Client: Which surface of the target does this antibody Fv cover?

Consultant: It covers parts of two helices and the neighbouring loops of an HMA domain-containing protein from Snodgrassella. All structures and binding changes here are predicted, not measured.

Client: The target sequence is: MQMVQFKIDGMTCEGCARSVTSALQGSPGVETVAVNFATGLADVGFNESLTNIDTLKAAVEAAGFDVV

The starting binder is: VH: EVKLEESGGGLVQPGRSMKLSCVASGFTVEKNAANWVRQSPEKGLEWIAQIFSELADYETYYSDSVKGRFTISRDDSKSSVYLQMKNLRSEDMGIYYCTWRLPYGYNWGQGTSVTVSS VL: DVVMTQTPLSLPVSLGDQASISCRSSQSLLDSDGESRFHWYLQKPGQSPKLLIHRASNLISGVPDRFSGSGSGTDFTLKISRVEAEDLGVYFCSQKIGYTLTFGGGTKLELK

Structure prediction before any mutation:
């Protein structure tokens, strides 16, 4: 089990945080997600054998945000 | 297979209005952001607008060149995104693409042509 | 605003040549883990742009290995080791900071 923290650009409201949370939670292999819209930080726990950081970044990007 | 199909373009006089549509298939649209991008010989590729998912309250953002004249909207039940263009100008002429952000980058339609001619 | 500057604007080649296309950003595109929020697209004649390389160096599935991307932060290069007819078209670089997508002006790869 691996942990990663993303800094996310464009996340300025709680609705934005819900969108990012949904995108990450829907990714295969994600175990835990905590998103703070005020800081723009997302803490993600994931199974390294099922997914990787690049795939998780891609999920955030699909929701309309960027990992910086 | 992801497919995007734009429609609604054509010839229009300056000052008039036009509404573009884009239908998506091959993926579930509800979590993804959608955009319109246009291409002209003079300005190249130019981003126009983005609309976020319902979870992000369908928030919208516009380039300065179209603010107040264009409105992006979506209907997830029809897997569609729209661009309502009002008070069209000659500089709005070009090929308009809908783009959806997917986990592996942007997917683009084939485009619909908008000709603004007086 | 972020300005993306591509050089050259036109690159005439013969089939089999090596090709090199540059893009420079007015601002650093690095994210927190050292990758760049920078992408390459190819628009073939009569087609819409298609993503070729994401995050500076990662080839999209199905893209031939004769393509490569390099660079970080502000200066980026796309290379084609041996140009084939299917590679002709206009190459665009792109980035996103905030809600604004920005594209380079394009580099037309064309036959001499």
């Amino acid at each position: 089990m691996q942990m990663v923290q993303f800094k996310i650009d464009g996340m300025t409201c709680e609705g934005c945080a819900r969108s990012v949370t949904s995108a990450l939670q829907g990714s295969p292999g994600v175990e835990t997600v905590a998103v703070n819209f005020a800081t723009g930080l997302a803490d993600v726990g994931f199974n390294e054998s099922l997914t990787n950081i690049d795939t998780l970044k891609a999920a955030v990007e699909a929701a309309g945000f960027d990992v910086v | 297979e992801v497919k995007l199909e734009e429609s609604g373009g054509g010839l229009v006089q300056p000052g008039r209005s036009m509404k573009l549509s884009c239908v998506a298939s091959g993926f579930t649209v509800e979590k993804n952001a959608a955009n319109w991008v246009r291409q002209s010989p003079e300005k190249g590729l130019e981003w126009i607008a983005q609309i976020f998912s319902e979870l992000a309250d369908y928030e919208t953002y516009y380039s300065d060149s179209v603010k107040g004249r264009f409105t992006i909207s979506r209907d997830d039940s029809k897997s569609s995104v729209y661009l309502q263009m009002k008070n069209l100008r000659s500089e709005d002429m070009g090929i308009y693409y809908c783009t959806w952000r997917l986990p592996y980058g942007y997917n683009w339609g084939q485009g619909t042509s908008v000709t603004v001619s007086s | 605003d972020v300005v993306m500057t591509q050089t050259p604007l036109s690159l005439p080649v013969s089939l089999g040549d090596q090709a090199s296309i540059s893009c420079r950003s007015s601002q650093s595109l690095l994210d927190s883990d050292g990758e760049s929020r920078f992408h390459w697209y190819l628009q073939k004649p009569g087609q819409s742009p298609k993503l070729l390389i994401h995050r500076a160096s990662n080839l999209i599935s199905g893209v031939p290995d004769r393509f490569s991307g390099s660079g970080s932060g502000t200066d980026f290069t796309l290379k084609i080791s041996r140009v084939e007819a299917e590679d002709l078209g206009v190459y665009f670089c792109s980035q996103k900071i905030g809600y604004t997508l920005t594209f380079g002006g394009g580099t037309k790869l064309e036959l001499k």

Consultant: Numbering is sequential along each chain. Binder residues are marked heavy or light; the rest are the target's.

Client: Briefly, heavy P103->K and binding?

Consultant: No real predicted effect. This CDR-H3 proline grazes A58 and A62, while lysine rests against A58. Only improvements carry forward, so the start remains the running best.

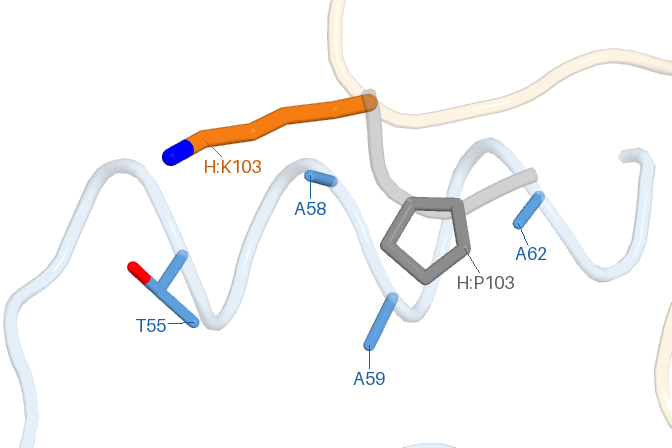
Heavy P103->K near A58 and A62, with the old side chain gray, the new orange and target residues blue. These views use one predicted model apiece and draw its polar contacts as dashes; the discussion ignores those that don't recur across predictions.

Client: Does light Y99->G undermine what the running best does well?

Consultant: No, it is predicted to keep pace. In CDR-L3, tyrosine's packing and hydrogen bond with G10 give way to a backbone hydrogen bond with D66, perhaps an even trade. Heavy S53 also loses its bond to S19.

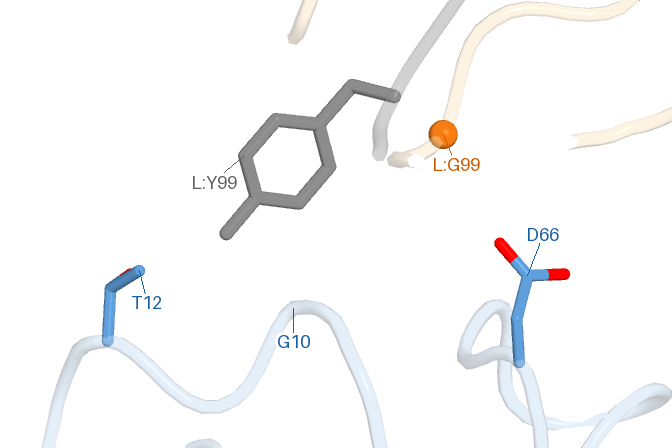
Light Y99->G with G10, T12 and D66.

Client: I'm thinking about heavy A33->Y. Worth it?

Consultant: Probably not; binding is predicted to fall sharply. This CDR-H1 alanine hydrogen-bonds to A62, backbone to backbone. Such a close approach may leave no room for a ring, though the tyrosine variant cannot be placed reliably.

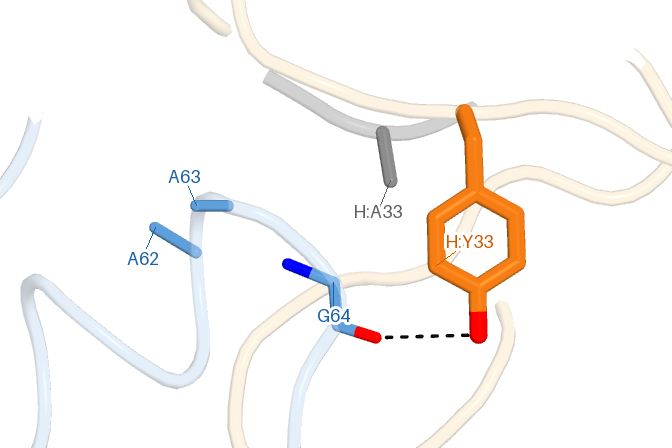
Heavy A33->Y with A62, A63 and G64.

Client: Tell me what light S32->Y does to affinity.

Consultant: It leaves predicted affinity about unchanged. In CDR-L1, a hydrogen bond to the V68 backbone is exchanged for packing against V68, and light R55 gains a bond to the V67 backbone.

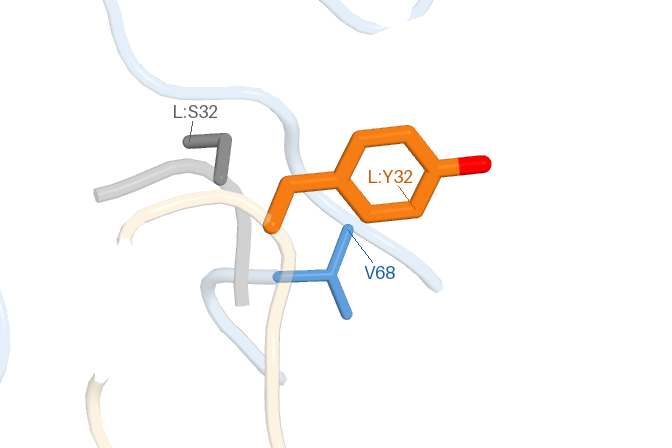
Light S32->Y beside V68.

Client: Does heavy R101->K improve binding?

Consultant: No, it's modelled as roughly neutral. Both side chains lie against E61 and A62 from CDR-H3. Lysine trades arginine's D66 salt bridge and bond to the E61 backbone for an E61 salt bridge. Elsewhere, light G98 gains a hydrogen bond to D66 and heavy K31 loses one to S22.

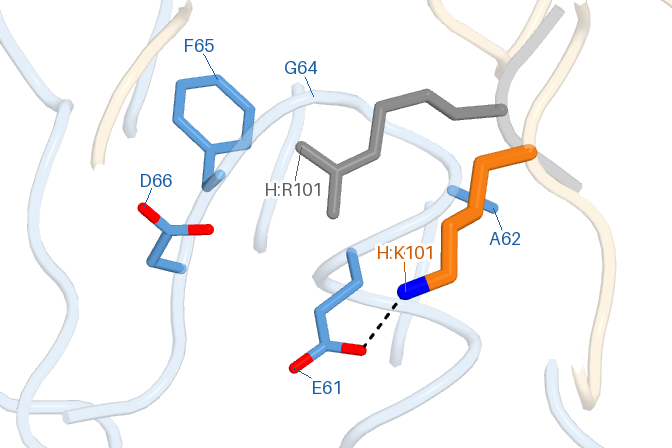
Heavy R101->K with E61, A62 and D66.

Client: Does the heavy A56->N variant represent an improvement?

Consultant: No, a predicted regression. This CDR-H2 alanine skims G15, C16 and S19. Asparagine hydrogen-bonds to the C16 backbone, but light Y99 loses its packing with G10. Accommodating a larger, polar group may cost more than the bond returns.

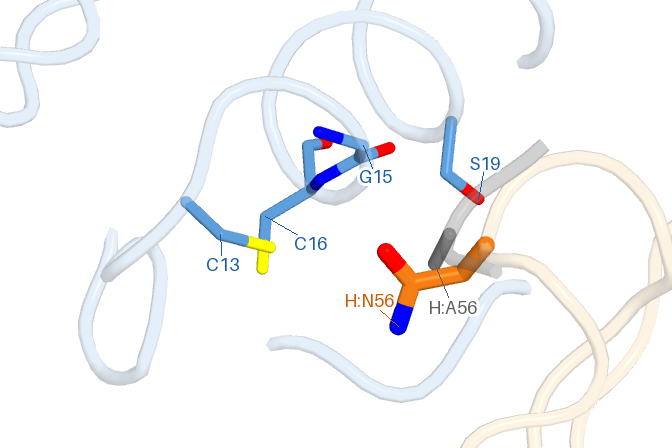
Heavy A56->N with G15, C16 and S19.

Client: In short, heavy F52->L and binding?

Consultant: It improves predicted binding and becomes the running best. In CDR-H2, phenylalanine lies against G64 and F65, leucine against F65 alone, and light Y99 loses its G10 contacts. The smaller hydrophobic group may fit more easily, but the contacts don't explain the gain.

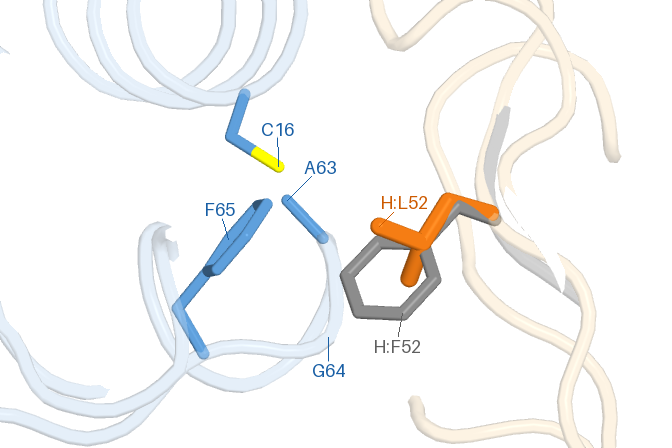
Heavy F52->L with G64 and F65.

Client: Does heavy N32->G undermine that new running best?

Consultant: No, computed binding holds level. This CDR-H1 asparagine only brushes A62 and A63, and glycine brushes A62, so there seems little to lose. Heavy R101 gains an E61 salt bridge, while heavy P103 loses packing with A58.

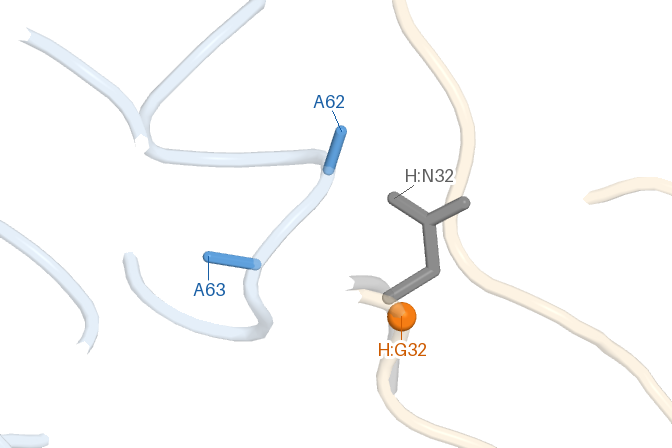
Heavy N32->G with A62 and A63.

Client: Is heavy L55->N worth making?

Consultant: Not for binding; no change is expected. This CDR-H2 position keeps its backbone bond to R18 and its packing with S19. Asparagine adds R18 packing and a hydrogen bond to S22, possibly offset by heavy P103 losing its packing with A58.

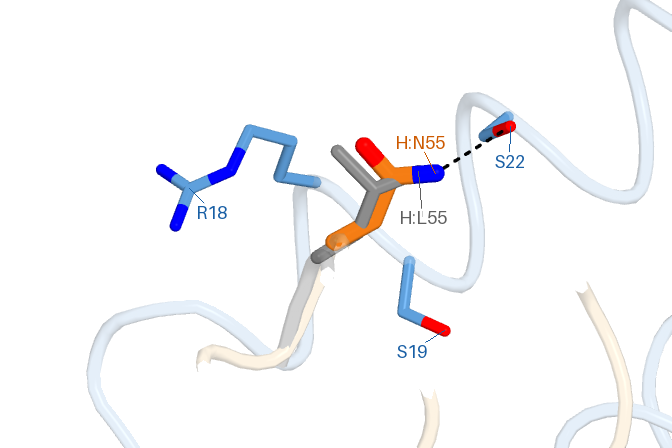
Heavy L55->N with R18, S19 and S22.

Client: What does heavy E59->L do to affinity?

Consultant: Predicted affinity stays about the same. Either side chain sits against C13 from CDR-H2, which suggests that this contact doesn't need the charge.

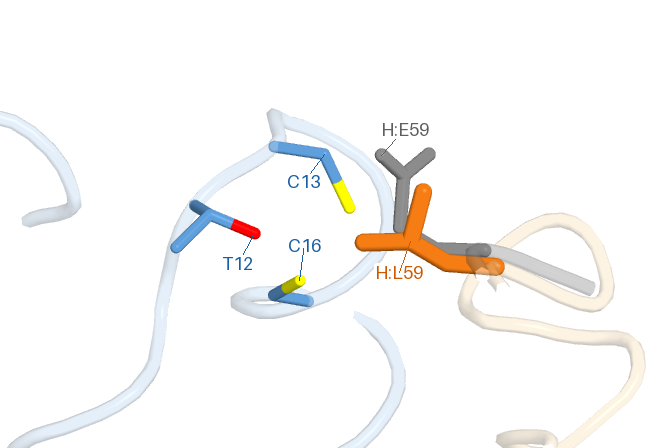
Heavy E59->L with T12, C13 and C16.

Client: Does the next step, light F38->L, improve binding?

Consultant: Yes, in the prediction, so it joins heavy L52 in the running best. Neither residue at this CDR-L1 position keeps a lasting contact with the target, so contacts offer no explanation. An indirect effect on the binder's own packing is possible.

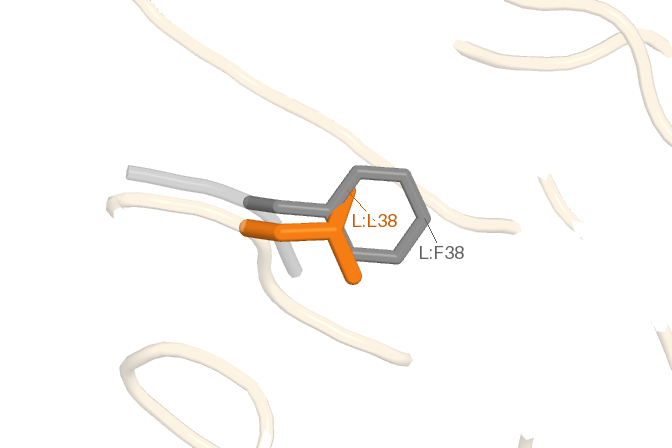
Light F38->L, with no target residue close enough to draw.

Client: Is the light R37->H variant an improvement?

Consultant: No, modelled binding is neither better nor worse. In CDR-L1, arginine grazes V67 and V68, whereas histidine hydrogen-bonds to the V67 backbone. Light Y99 also gains contacts with G10 and T12, so added contacts alone are a poor guide.

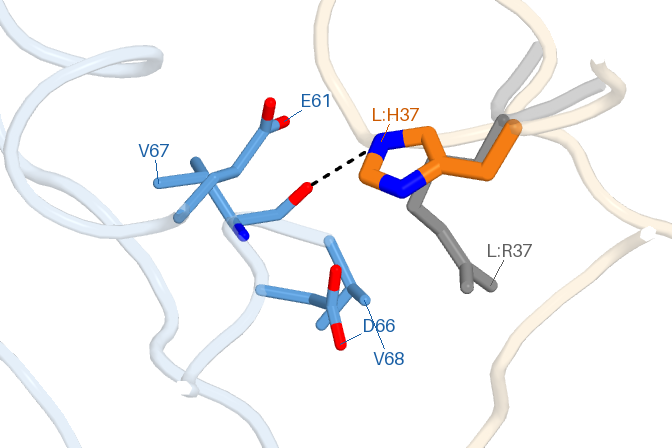
Light R37->H with V67 and V68.

Client: Briefly, light E35->D and binding?

Consultant: Essentially no predicted effect. The shorter acid in CDR-L1 gains a salt bridge with K57 but, like glutamate, stays near the negative charge of D54.

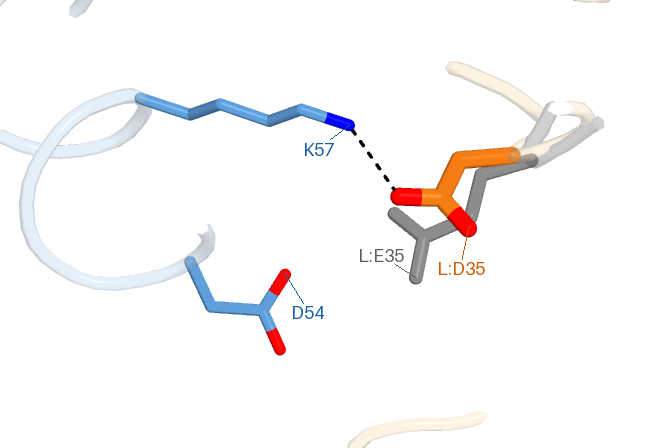
Light E35->D with D54 and K57.

Client: Does light E35->P undermine the running best?

Consultant: No, it is expected to keep pace. Proline removes the like charge near D54 and makes no stable target contact, while light R37 gains packing with D66. That repulsion therefore seems a minor burden.

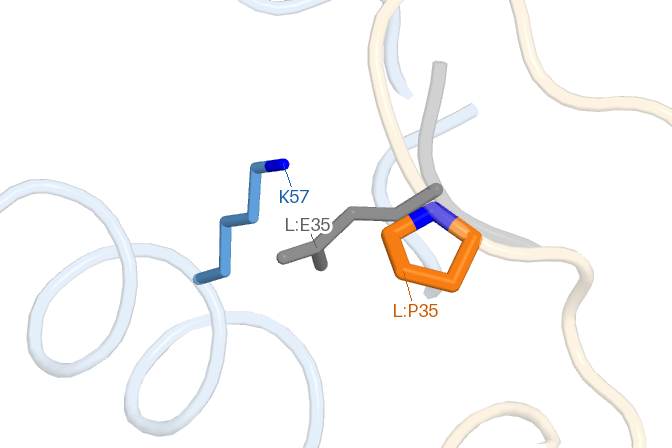
Light E35->P near K57.

Client: I'm considering heavy S53->I. Worth it?

Consultant: Not for binding, where little change is predicted. This CDR-H2 serine now only skims S19. Isoleucine presses against it, but heavy K31 loses a hydrogen bond to S22, and the two may cancel.

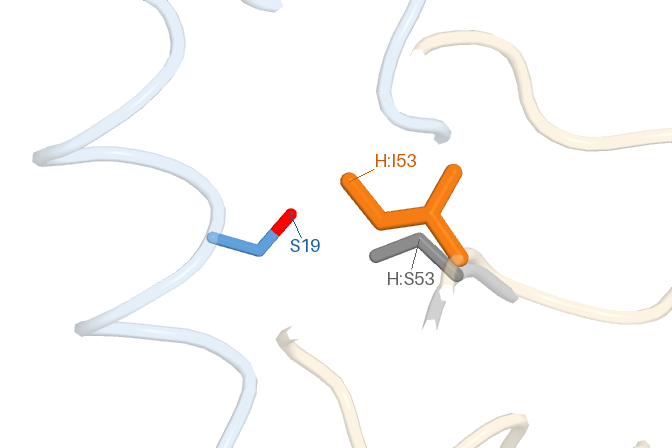
Heavy S53->I beside S19.

Client: Tell me what heavy R101->N does to affinity.

Consultant: It leaves computed affinity much the same. Asparagine keeps the bond to the E61 backbone and the A62 packing, but loses E61 packing and the D66 salt bridge. Heavy L55 gains packing with R18, as does light R55 with K57, while heavy D57 nears the like-charged E14. The positive charge appears dispensable here.

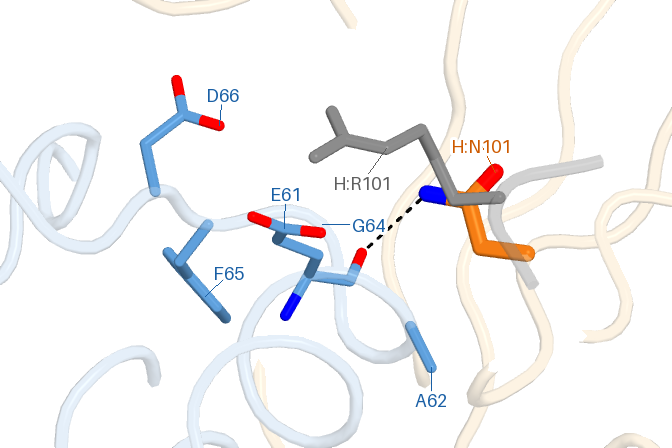
Heavy R101->N with E61, A62 and D66.

Client: Does heavy S53->L improve binding?

Consultant: Yes, a gain is predicted, and the substitution enters the running best. Serine's faint touch on S19 gives way to leucine packing against A63. Heavy K31 loses its S22 bond just as with isoleucine, so the benefit plausibly comes from a shape that reaches A63, beyond hydrophobicity alone.

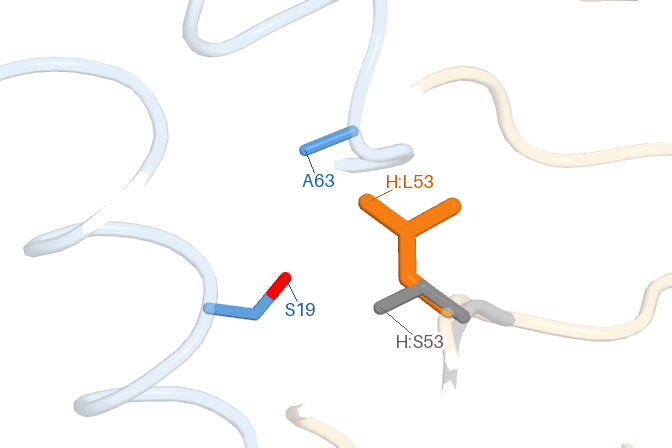
Heavy S53->L with S19 and A63.

Client: Does light I97->V represent an improvement?

Consultant: No, predicted binding is neither better nor worse. Both residues merely brush D9 from CDR-L3, so trimming a carbon probably changes little.

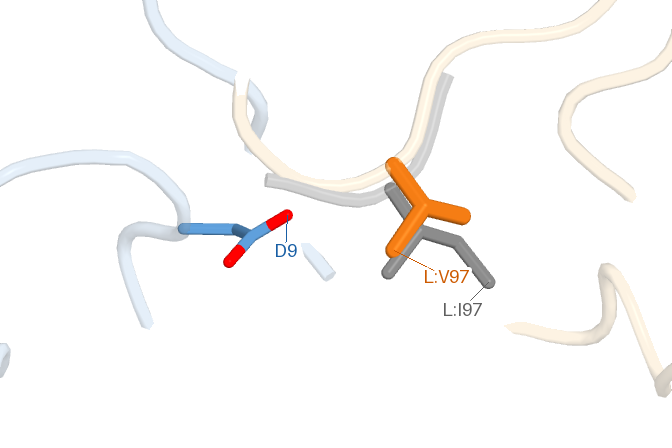
Light I97->V beside D9.

Client: Which design is best overall?

Consultant: The one carrying heavy F52->L, heavy S53->L and light F38->L. It is predicted to bind far better than the start, with a confidently modelled interface.

Its sequence is: VH: EVKLEESGGGLVQPGRSMKLSCVASGFTVEKNAANWVRQSPEKGLEWIAQILLELADYETYYSDSVKGRFTISRDDSKSSVYLQMKNLRSEDMGIYYCTWRLPYGYNWGQGTSVTVSS VL: DVVMTQTPLSLPVSLGDQASISCRSSQSLLDSDGESRLHWYLQKPGQSPKLLIHRASNLISGVPDRFSGSGSGTDFTLKISRVEAEDLGVYFCSQKIGYTLTFGGGTKLELK

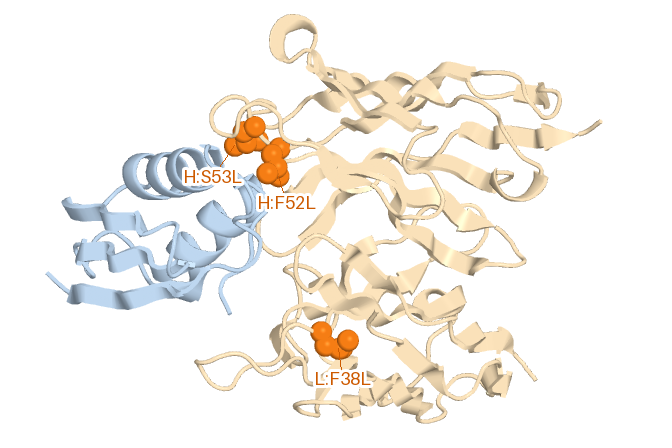
The final complex, with the target pale blue, the binder pale orange and side chains that differ from the start as orange spheres.

Client: What does this target want from a binder?

Consultant: The predictions favor leucines at heavy 52 and 53, against F65 and A63, plus leucine at light 38, outside direct contact. They also favor keeping alanine at heavy 33, whose backbone meets A62, and at heavy 56, near C16.

Around these, the modelled interface pairs opposite charges: heavy D57 with R18, light D33 with K57, light R55 with E61, and light K96 with D66. Heavy R101 bridges E61 and D66, though lysine or asparagine serves about as well. Heavy L55 lies along R18 and S19, and CDR-L1 covers V68, with several substitutions tolerated in those regions.

The predictions argue against tyrosine at heavy 33 and asparagine at heavy 56, probably because space is tight. Extra hydrogen bonds or salt bridges bring no dependable predicted gain; what they favor is hydrophobic side chains of a suitable shape in CDR-H2.